# Fitting a minibinder to a Moorena glycosyltransferase

A surface that mixes oily and charged side chains poses a double problem: a partner must cover the nonpolar groups without stranding charges away from water. Here that surface belonged to a glycosyltransferase family 4 protein from an unclassified Moorena, and the partner was an 80-residue minibinder. All structures and binding effects described here were calculated, not measured.

Target sequence, possibly a single domain: MFSIPLVILVPSAYGRMLLRLANTVKERSDIHLQIFAAGNDWPLEKVKEMTEAGIYKGFKPFEQLKSDFQQADAFLTVMSFEKAEEPFMKTSFTTKWLDYVPYGKPVFVWAPDYSTAYQFAHQHRAGIAVSEDDPVALVKAMIDAASNLETWQAACGGARKAAETVLNAEKIHTLFVDRVNHVCRQSQDTPNIDDLKELAR

Starting binder: SEAKEILERALVDFKMDFLFFMANLDPDEYPEQAKAFRLKIDKLVERAEAVGDEDLEARVRFLREKADSYLDAVERALNS

Folding the sequences together gives this model.
Amino acid sequence: MFSIPLVILVPSAYGRMLLRLANTVKERSDIHLQIFAAGNDWPLEKVKEMTEAGIYKGFKPFEQLKSDFQQADAFLTVMSFEKAEEPFMKTSFTTKWLDYVPYGKPVFVWAPDYSTAYQFAHQHRAGIAVSEDDPVALVKAMIDAASNLETWQAACGGARKAAETVLNAEKIHTLFVDRVNHVCRQSQDTPNIDDLKELAR
Amino acid sequence: SEAKEILERALVDFKMDFLFFMANLDPDEYPEQAKAFRLKIDKLVERAEAVGDEDLEARVRFLREKADSYLDAVERALNS
């Protein structure tokens, strides 16, 4: 049985995506989806239905999610397939990568292929990405990975490597400072490094 | 409050997205991406105003000021 906690904070263009996924898995015994979200645009009867099914968990402050993450088998992050959201999906890296990868478990990504999450998972082999706007395709990818030890272990390894390298918080901060200074060094208007550190704080 | 905690998390998300954007800055894509970030932070200010928490509103306005400052500095450098 999988336990895949999702942390979704409002407003969510993802509400319809997650409801479609929840409907797809609610009768399954091999996937247990857990959605930790502060809000959604679901009808009230669907919220009640998914709460009773153990799928909709509601809002939980991040510090209270650590035990749920430790008990989960895998994680899921989603990005919108809506055309109007495309500019935001190309610039939203999402902190879920940083939240998930330290646990060294597979990260599933359900997102358009132009999105940052899809590109990152593919480029760094940091997760298992599905670019079909079809929850059945996502579920198939989860089952296939769970049924193949080599695939599962590779996804775990990718998450751990990403946590140690490209997603290391201190390295990200250092790269941010170095990159801004590099781009700006031919200008007399280089930002102060202490100001950059304050933003990251 | 629940609304305040949701917005606090959204601020963390914005800060990390912005850091990654600037750390991997691509001069060719910068104008479109910078525009998206300006829209994101403007929306966060609107949300902070709706919540009505004075401290949170001040912090989000400060974040916008700093983010805009960095975006402006890079824009000037790329145009020089």

Each candidate was made by changing the incumbent, the best binder so far, and was compared with it. The first incumbent had no reliably predicted position on the target.

## Lys15 to Val, Lys40 to His, Arg47 to Leu and Leu78 to Trp

This candidate ranked worse and was dropped. The changes, spread over all three helices, removed positive charges and added aromatic rings. Neither version docked convincingly, so no contact could explain the decline.

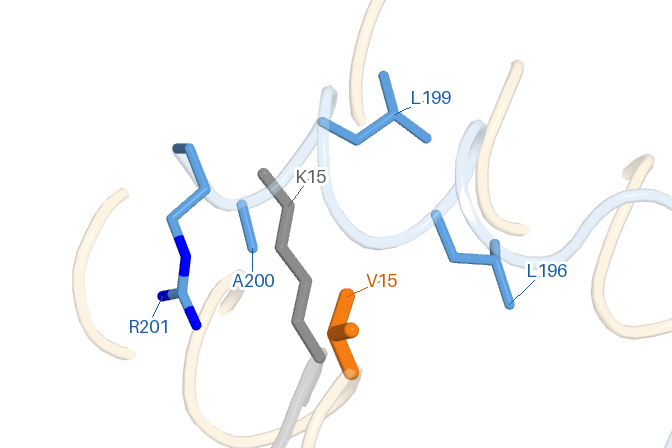
Lys15 to Val with target Leu196, Leu199, Ala200 and Arg201; in close-ups, old side chains are gray, new ones orange and target residues blue. Throughout, dashed lines are the polar contacts of just the one model drawn; the text counts only contacts that most of the models share.

## Arg9 to Leu

The calculation disfavored this change in helix 1. Exchanging a charge for a hydrocarbon left the binder's placement unresolved, and the start remained the incumbent.

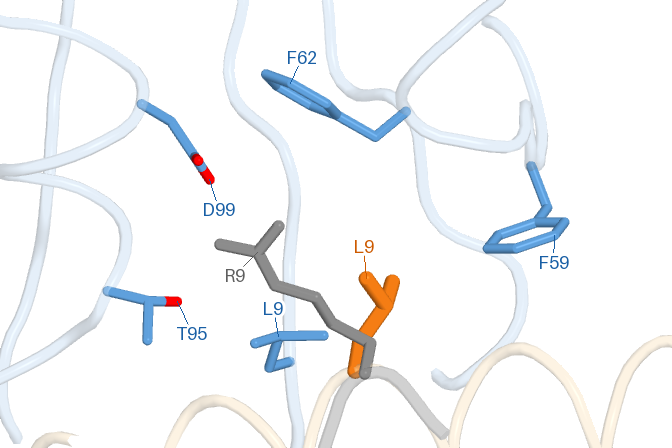
Arg9 to Leu with target Leu9, Phe59, Phe62, Thr95 and Asp99.

## Leu25 to Met and Arg47 to Phe

The ranking hardly moved, and the pair was not kept. Contacts did emerge: the binder's loop residue Met25 lay against target Arg179 and Val183, with a backbone hydrogen bond to that arginine. Phe47, in helix 2, found no consistent partner.

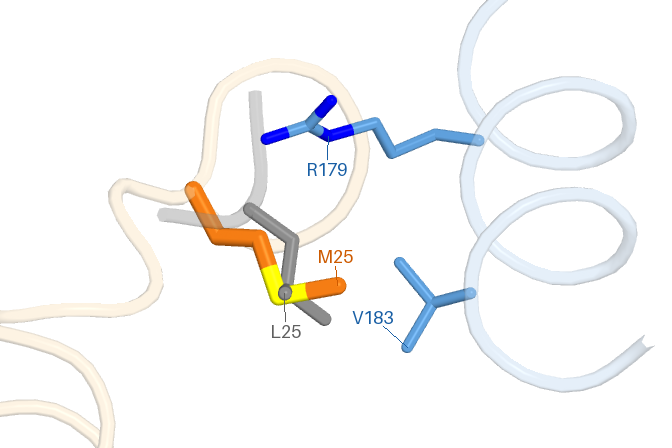
Leu25 to Met with target Arg179 and Val183.

## Asp17 to Leu and Phe18 to Ile

These neighboring changes in helix 1 ranked worse and were discarded. Aliphatic groups replaced a carboxylate and an aromatic ring, but without a dependable pose the cause stayed unknown.

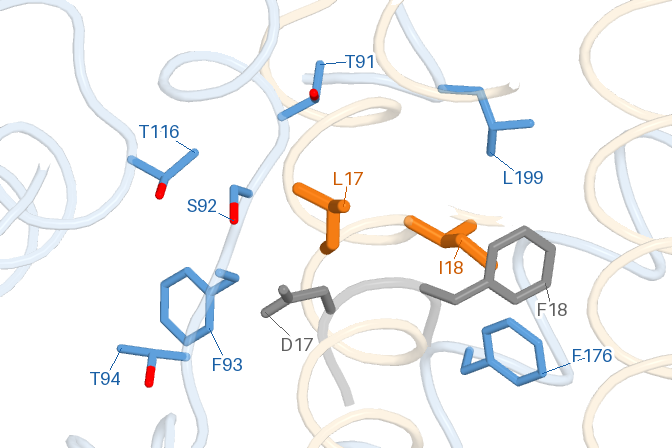
Asp17 to Leu and Phe18 to Ile with target Thr91, Ser92, Phe93, Phe176 and Leu199.

## Met16 to Pro, Phe20 to Leu, Pro27 to Ile and Tyr70 to Lys

The incumbent outranked this candidate, which altered every helix and still lacked a settled pose. Proline cannot donate a backbone hydrogen bond and may have disturbed helix 1, though no single change could be blamed.

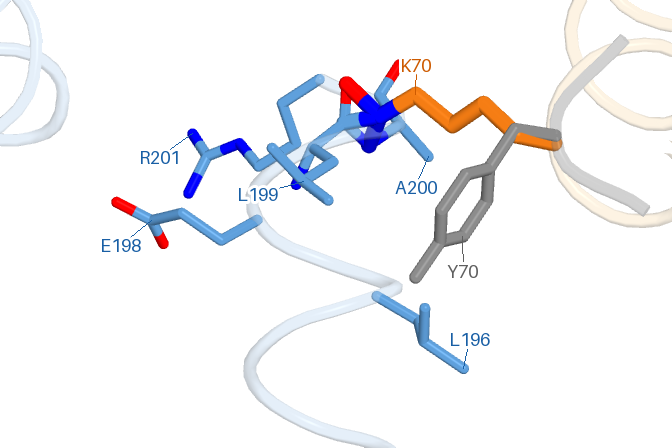
Tyr70 to Lys, with the old binder overlaid on the new pose, and target Leu196, Glu198, Leu199 and Arg201.

## Glu5 to Ile, Asp17 to Pro and Arg76 to Lys

The calculation was essentially indifferent to these changes in helices 1 and 3, and the incumbent stayed. With docking uncertain on both sides, the tie said little about whether a real interface would tolerate them.

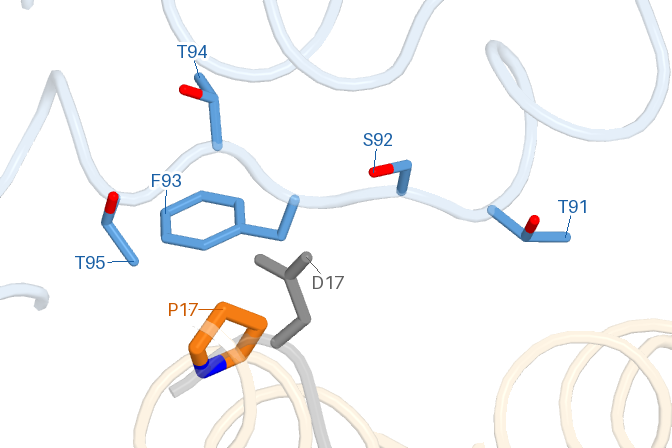
Asp17 to Pro with target Thr91, Ser92, Phe93 and Thr95.

## Val12 to Arg, Gln33 to Met and Ala36 to Val

This candidate ranked better and became the incumbent. A defined pose appeared, in which Arg12 of helix 1 formed a salt bridge with target Asp99 and a hydrogen bond to target Thr95. On helix 2, Met33 and Val36 both rested on target Thr91, and Val36 also met target Phe88. A directional polar anchor combined with nonpolar packing plausibly fixed the orientation, although the credit could not be divided.

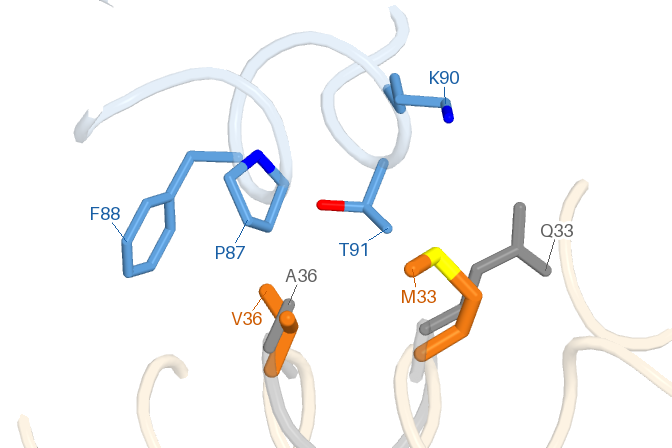
Ala36 to Val and Gln33 to Met with target Pro87, Phe88, Lys90 and Thr91.

## Met16 to Leu and Leu19 to Gln

The modelled interface improved, and both helix 1 changes were carried forward. Met16 had touched target Thr95; branched Leu16 also reached target Leu98 and Ala169. Leu19 had lain against target Phe176 and Ala200, whereas Gln19 kept the phenylalanine contact and both packed against and hydrogen-bonded to target His173.

Glutamine probably suited this border between polar and oily surface, since its methylenes can pack while its amide bonds. Together, the changes apparently outweighed a lost contact between binder Leu63 and target Leu199.

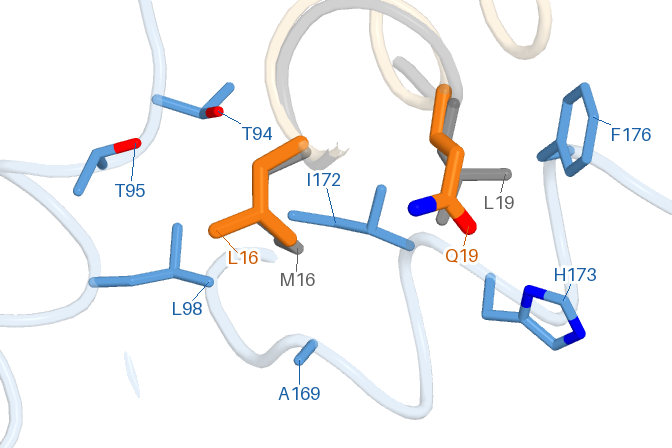
Leu19 to Gln and Met16 to Leu with target Thr95, Leu98, Ala169, His173 and Phe176.

## Arg9 to Asp

Reversing this charge in helix 1 was favored by the calculation, giving a new incumbent. Arg9 had paired with target Asp99. Asp9 paired with target Lys96 instead and settled against target Leu9 and Phe59, while binder Leu63 regained target Leu199.

Since binder Arg12 already served target Asp99, an acid here probably complemented the adjacent target charges more evenly. The gain came even though that arginine now sat near the like-charged target Lys96. Leucine, tried earlier in an undocked binder, could have formed neither salt bridge.

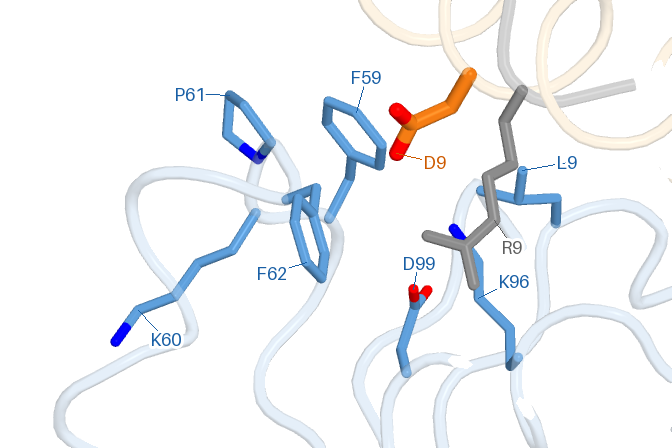
Arg9 to Asp with target Leu9, Phe59, Lys96 and Asp99.

## Glu2 to Arg

This reversal near the start of helix 1 ranked worse and was rejected. Glu2 had packed against target Phe59, but Arg2 only grazed target Gly58 and Phe59. Looser packing may have been responsible, and a new contact between binder Arg12 and target Thr95 did not compensate.

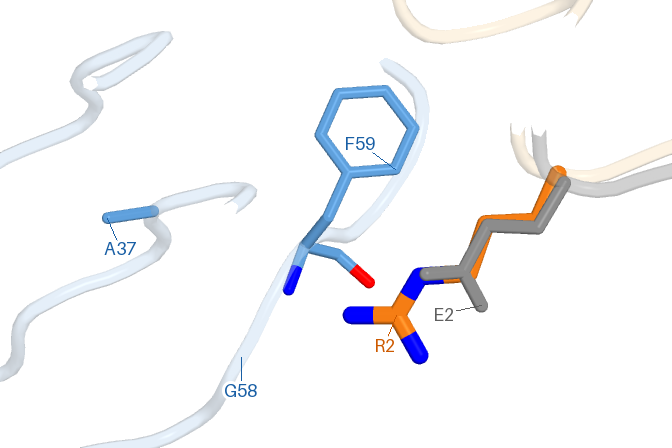
Glu2 to Arg with target Ala37, Gly58 and Phe59.

## Glu2 to Ile, Ala23 to Ile and Tyr70 to Arg

The resulting candidate was expected to be a much weaker binder and was set aside. In helix 1, Glu2 had touched target Phe59, and Ala23 had fitted against target Leu175 and Phe176. Tyr70, in helix 3, had covered target Phe176, Pro191 and Leu196. Afterward no trustworthy pose remained. Crowding at binder position 23 or a charge on nonpolar surface at 70 could have contributed, but neither was tested alone.

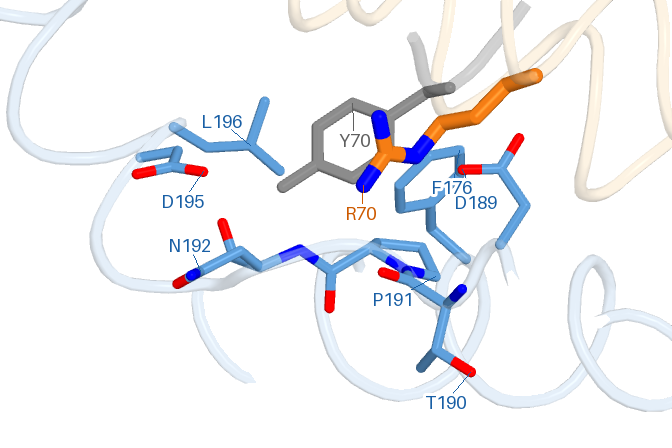
Tyr70 to Arg with target Phe176, Asp189, Pro191, Asp195 and Leu196.

## Glu29 to Lys, Phe62 to Arg, Tyr70 to Val and Ala73 to Arg

With these changes the modelled interface improved, and all entered the incumbent. Position 29, in helix 2, made no lasting contact either way. In helix 3, Arg62 replaced an unengaged phenylalanine and formed a salt bridge with target Glu198. Val70 retained target Pro191 while trading target Phe176 and Leu196 for Val180.

Binder Ala73 had met only target Pro191; Arg73 added a salt bridge to target Asp189 and hydrogen bonds to the backbone of target Asp189 and Thr190. Elsewhere, binder Leu16 gained target Ile172, binder Leu63 lost target Leu199, and binder Arg12 came against target Arg201 despite their shared charge. Pairing the target's acids while keeping position 70 nonpolar offered a plausible joint explanation.

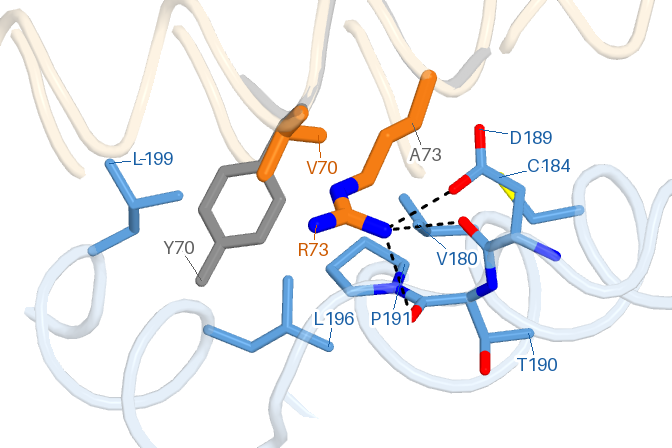
Tyr70 to Val and Ala73 to Arg with target Val180, Asp189, Thr190 and Pro191.

## Arg62 to Lys

The two versions ranked about equally, so arginine stayed. Lysine preserved the salt bridge from helix 3 to target Glu198, suggesting that either long cation could serve. Binder Val70 and Val74 gained some packing, while binder Lys15 and Leu16 lost some.

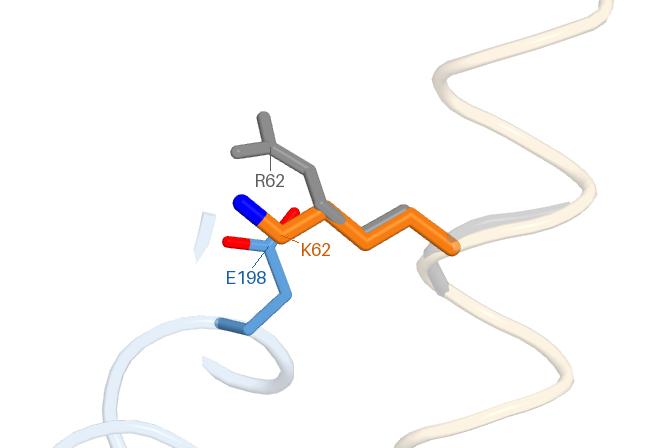
Arg62 to Lys with target Glu198.

## Ala10 to Val, Phe18 to Val and Leu63 to Lys

The modelled interface deteriorated sharply, and the incumbent stood. In helix 1, Val10 pressed on target Leu9, which alanine had only brushed. Val18 still reached target Phe176 and Leu199, but with a smaller surface than phenylalanine. In helix 3, Lys63 exchanged faint contact with target Glu198 and Leu199 for a hydrogen bond to the backbone of target Arg201.

Meanwhile, binder Asp9 lost its salt bridge to target Lys96, shifting toward target Phe62, and binder Asp13 approached the like-charged target Asp99. Poorer charge pairing and thinner hydrophobic cover may both have mattered.

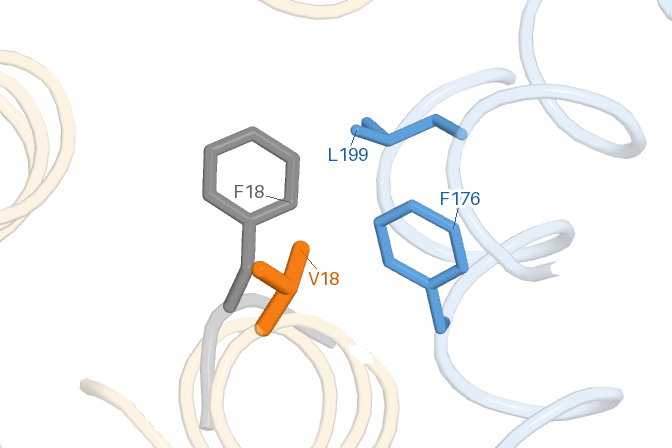
Phe18 to Val with target Phe176 and Leu199.

## Leu16 to Tyr and Phe18 to Lys

This helix 1 pair ranked far worse and was not adopted. Tyr16 kept leucine's contacts with target Thr95 and Leu98 but exchanged target Ile172 and Arg201 for Ala169. Lys18 abandoned target Phe176, lying along target Leu199 and Ala200 and hydrogen-bonding to the former's backbone. Binder Asp13 again neared target Asp99. Every candidate that replaced binder Phe18 had declined, hinting that the ring mattered, although it was never changed alone.

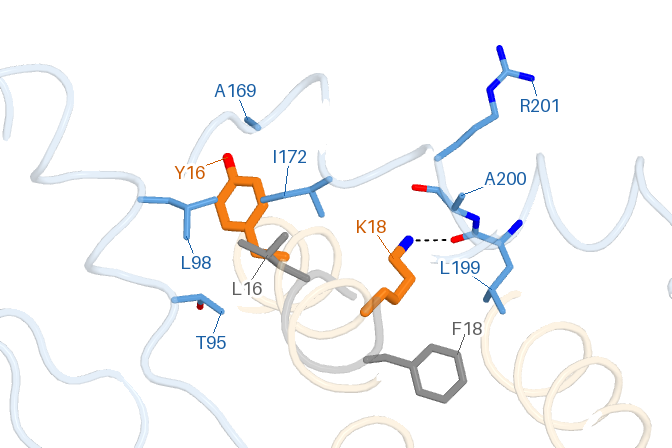
Leu16 to Tyr and Phe18 to Lys with target Thr95, Leu98, Ile172, Leu199 and Arg201.

## What the predictions favored

The best design was the candidate that introduced Lys29, Arg62, Val70 and Arg73, on top of Asp9, Arg12, Leu16, Gln19, Met33 and Val36. It ranked far above the start and had a confidently predicted interface.

Final binder: SEAKEILEDALRDFKLDFQFFMANLDPDKYPEMAKVFRLKIDKLVERAEAVGDEDLEARVRRLREKADSVLDRVERALNS

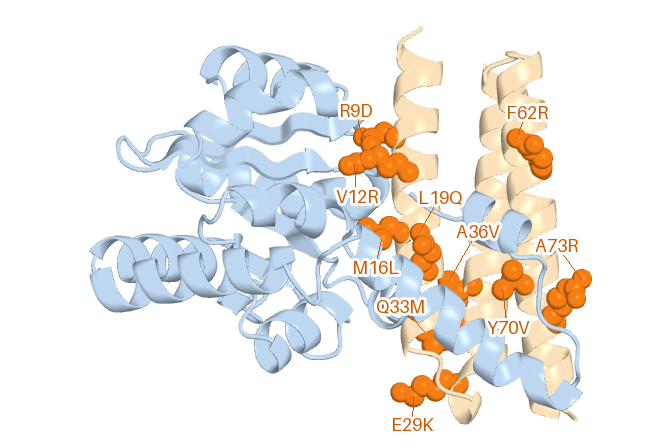
The final complex, with the target pale blue, the binder pale orange and side chains that differ from the start as orange spheres.

The predictions favored a helix 1 whose polar groups matched the target's: binder Asp9 and Asp13 opposite target Lys96, binder Arg12 opposite target Asp99, and binder Gln19 at target His173. Between and beyond them lay nonpolar packing, with binder Leu16 on target Leu98 and Ile172, binder Phe18 on target Phe176 and Leu199, and a small Ala23 against target Leu175.

On helix 2, the favored design used nonpolar residues at 33 and 36 to cover target Thr91 and Phe88. On helix 3, it placed a compact hydrophobe at 70 between long cations at 62 and 73, which paired with target Glu198 and Asp189.

Arginine at binder position 2 was disfavored on its own. On less direct evidence from combined changes, the calculations also argued against replacing binder Phe18, enlarging positions 16 or 23, putting a positive charge at 70, or breaking the salt bridge from binder Asp9 to target Lys96.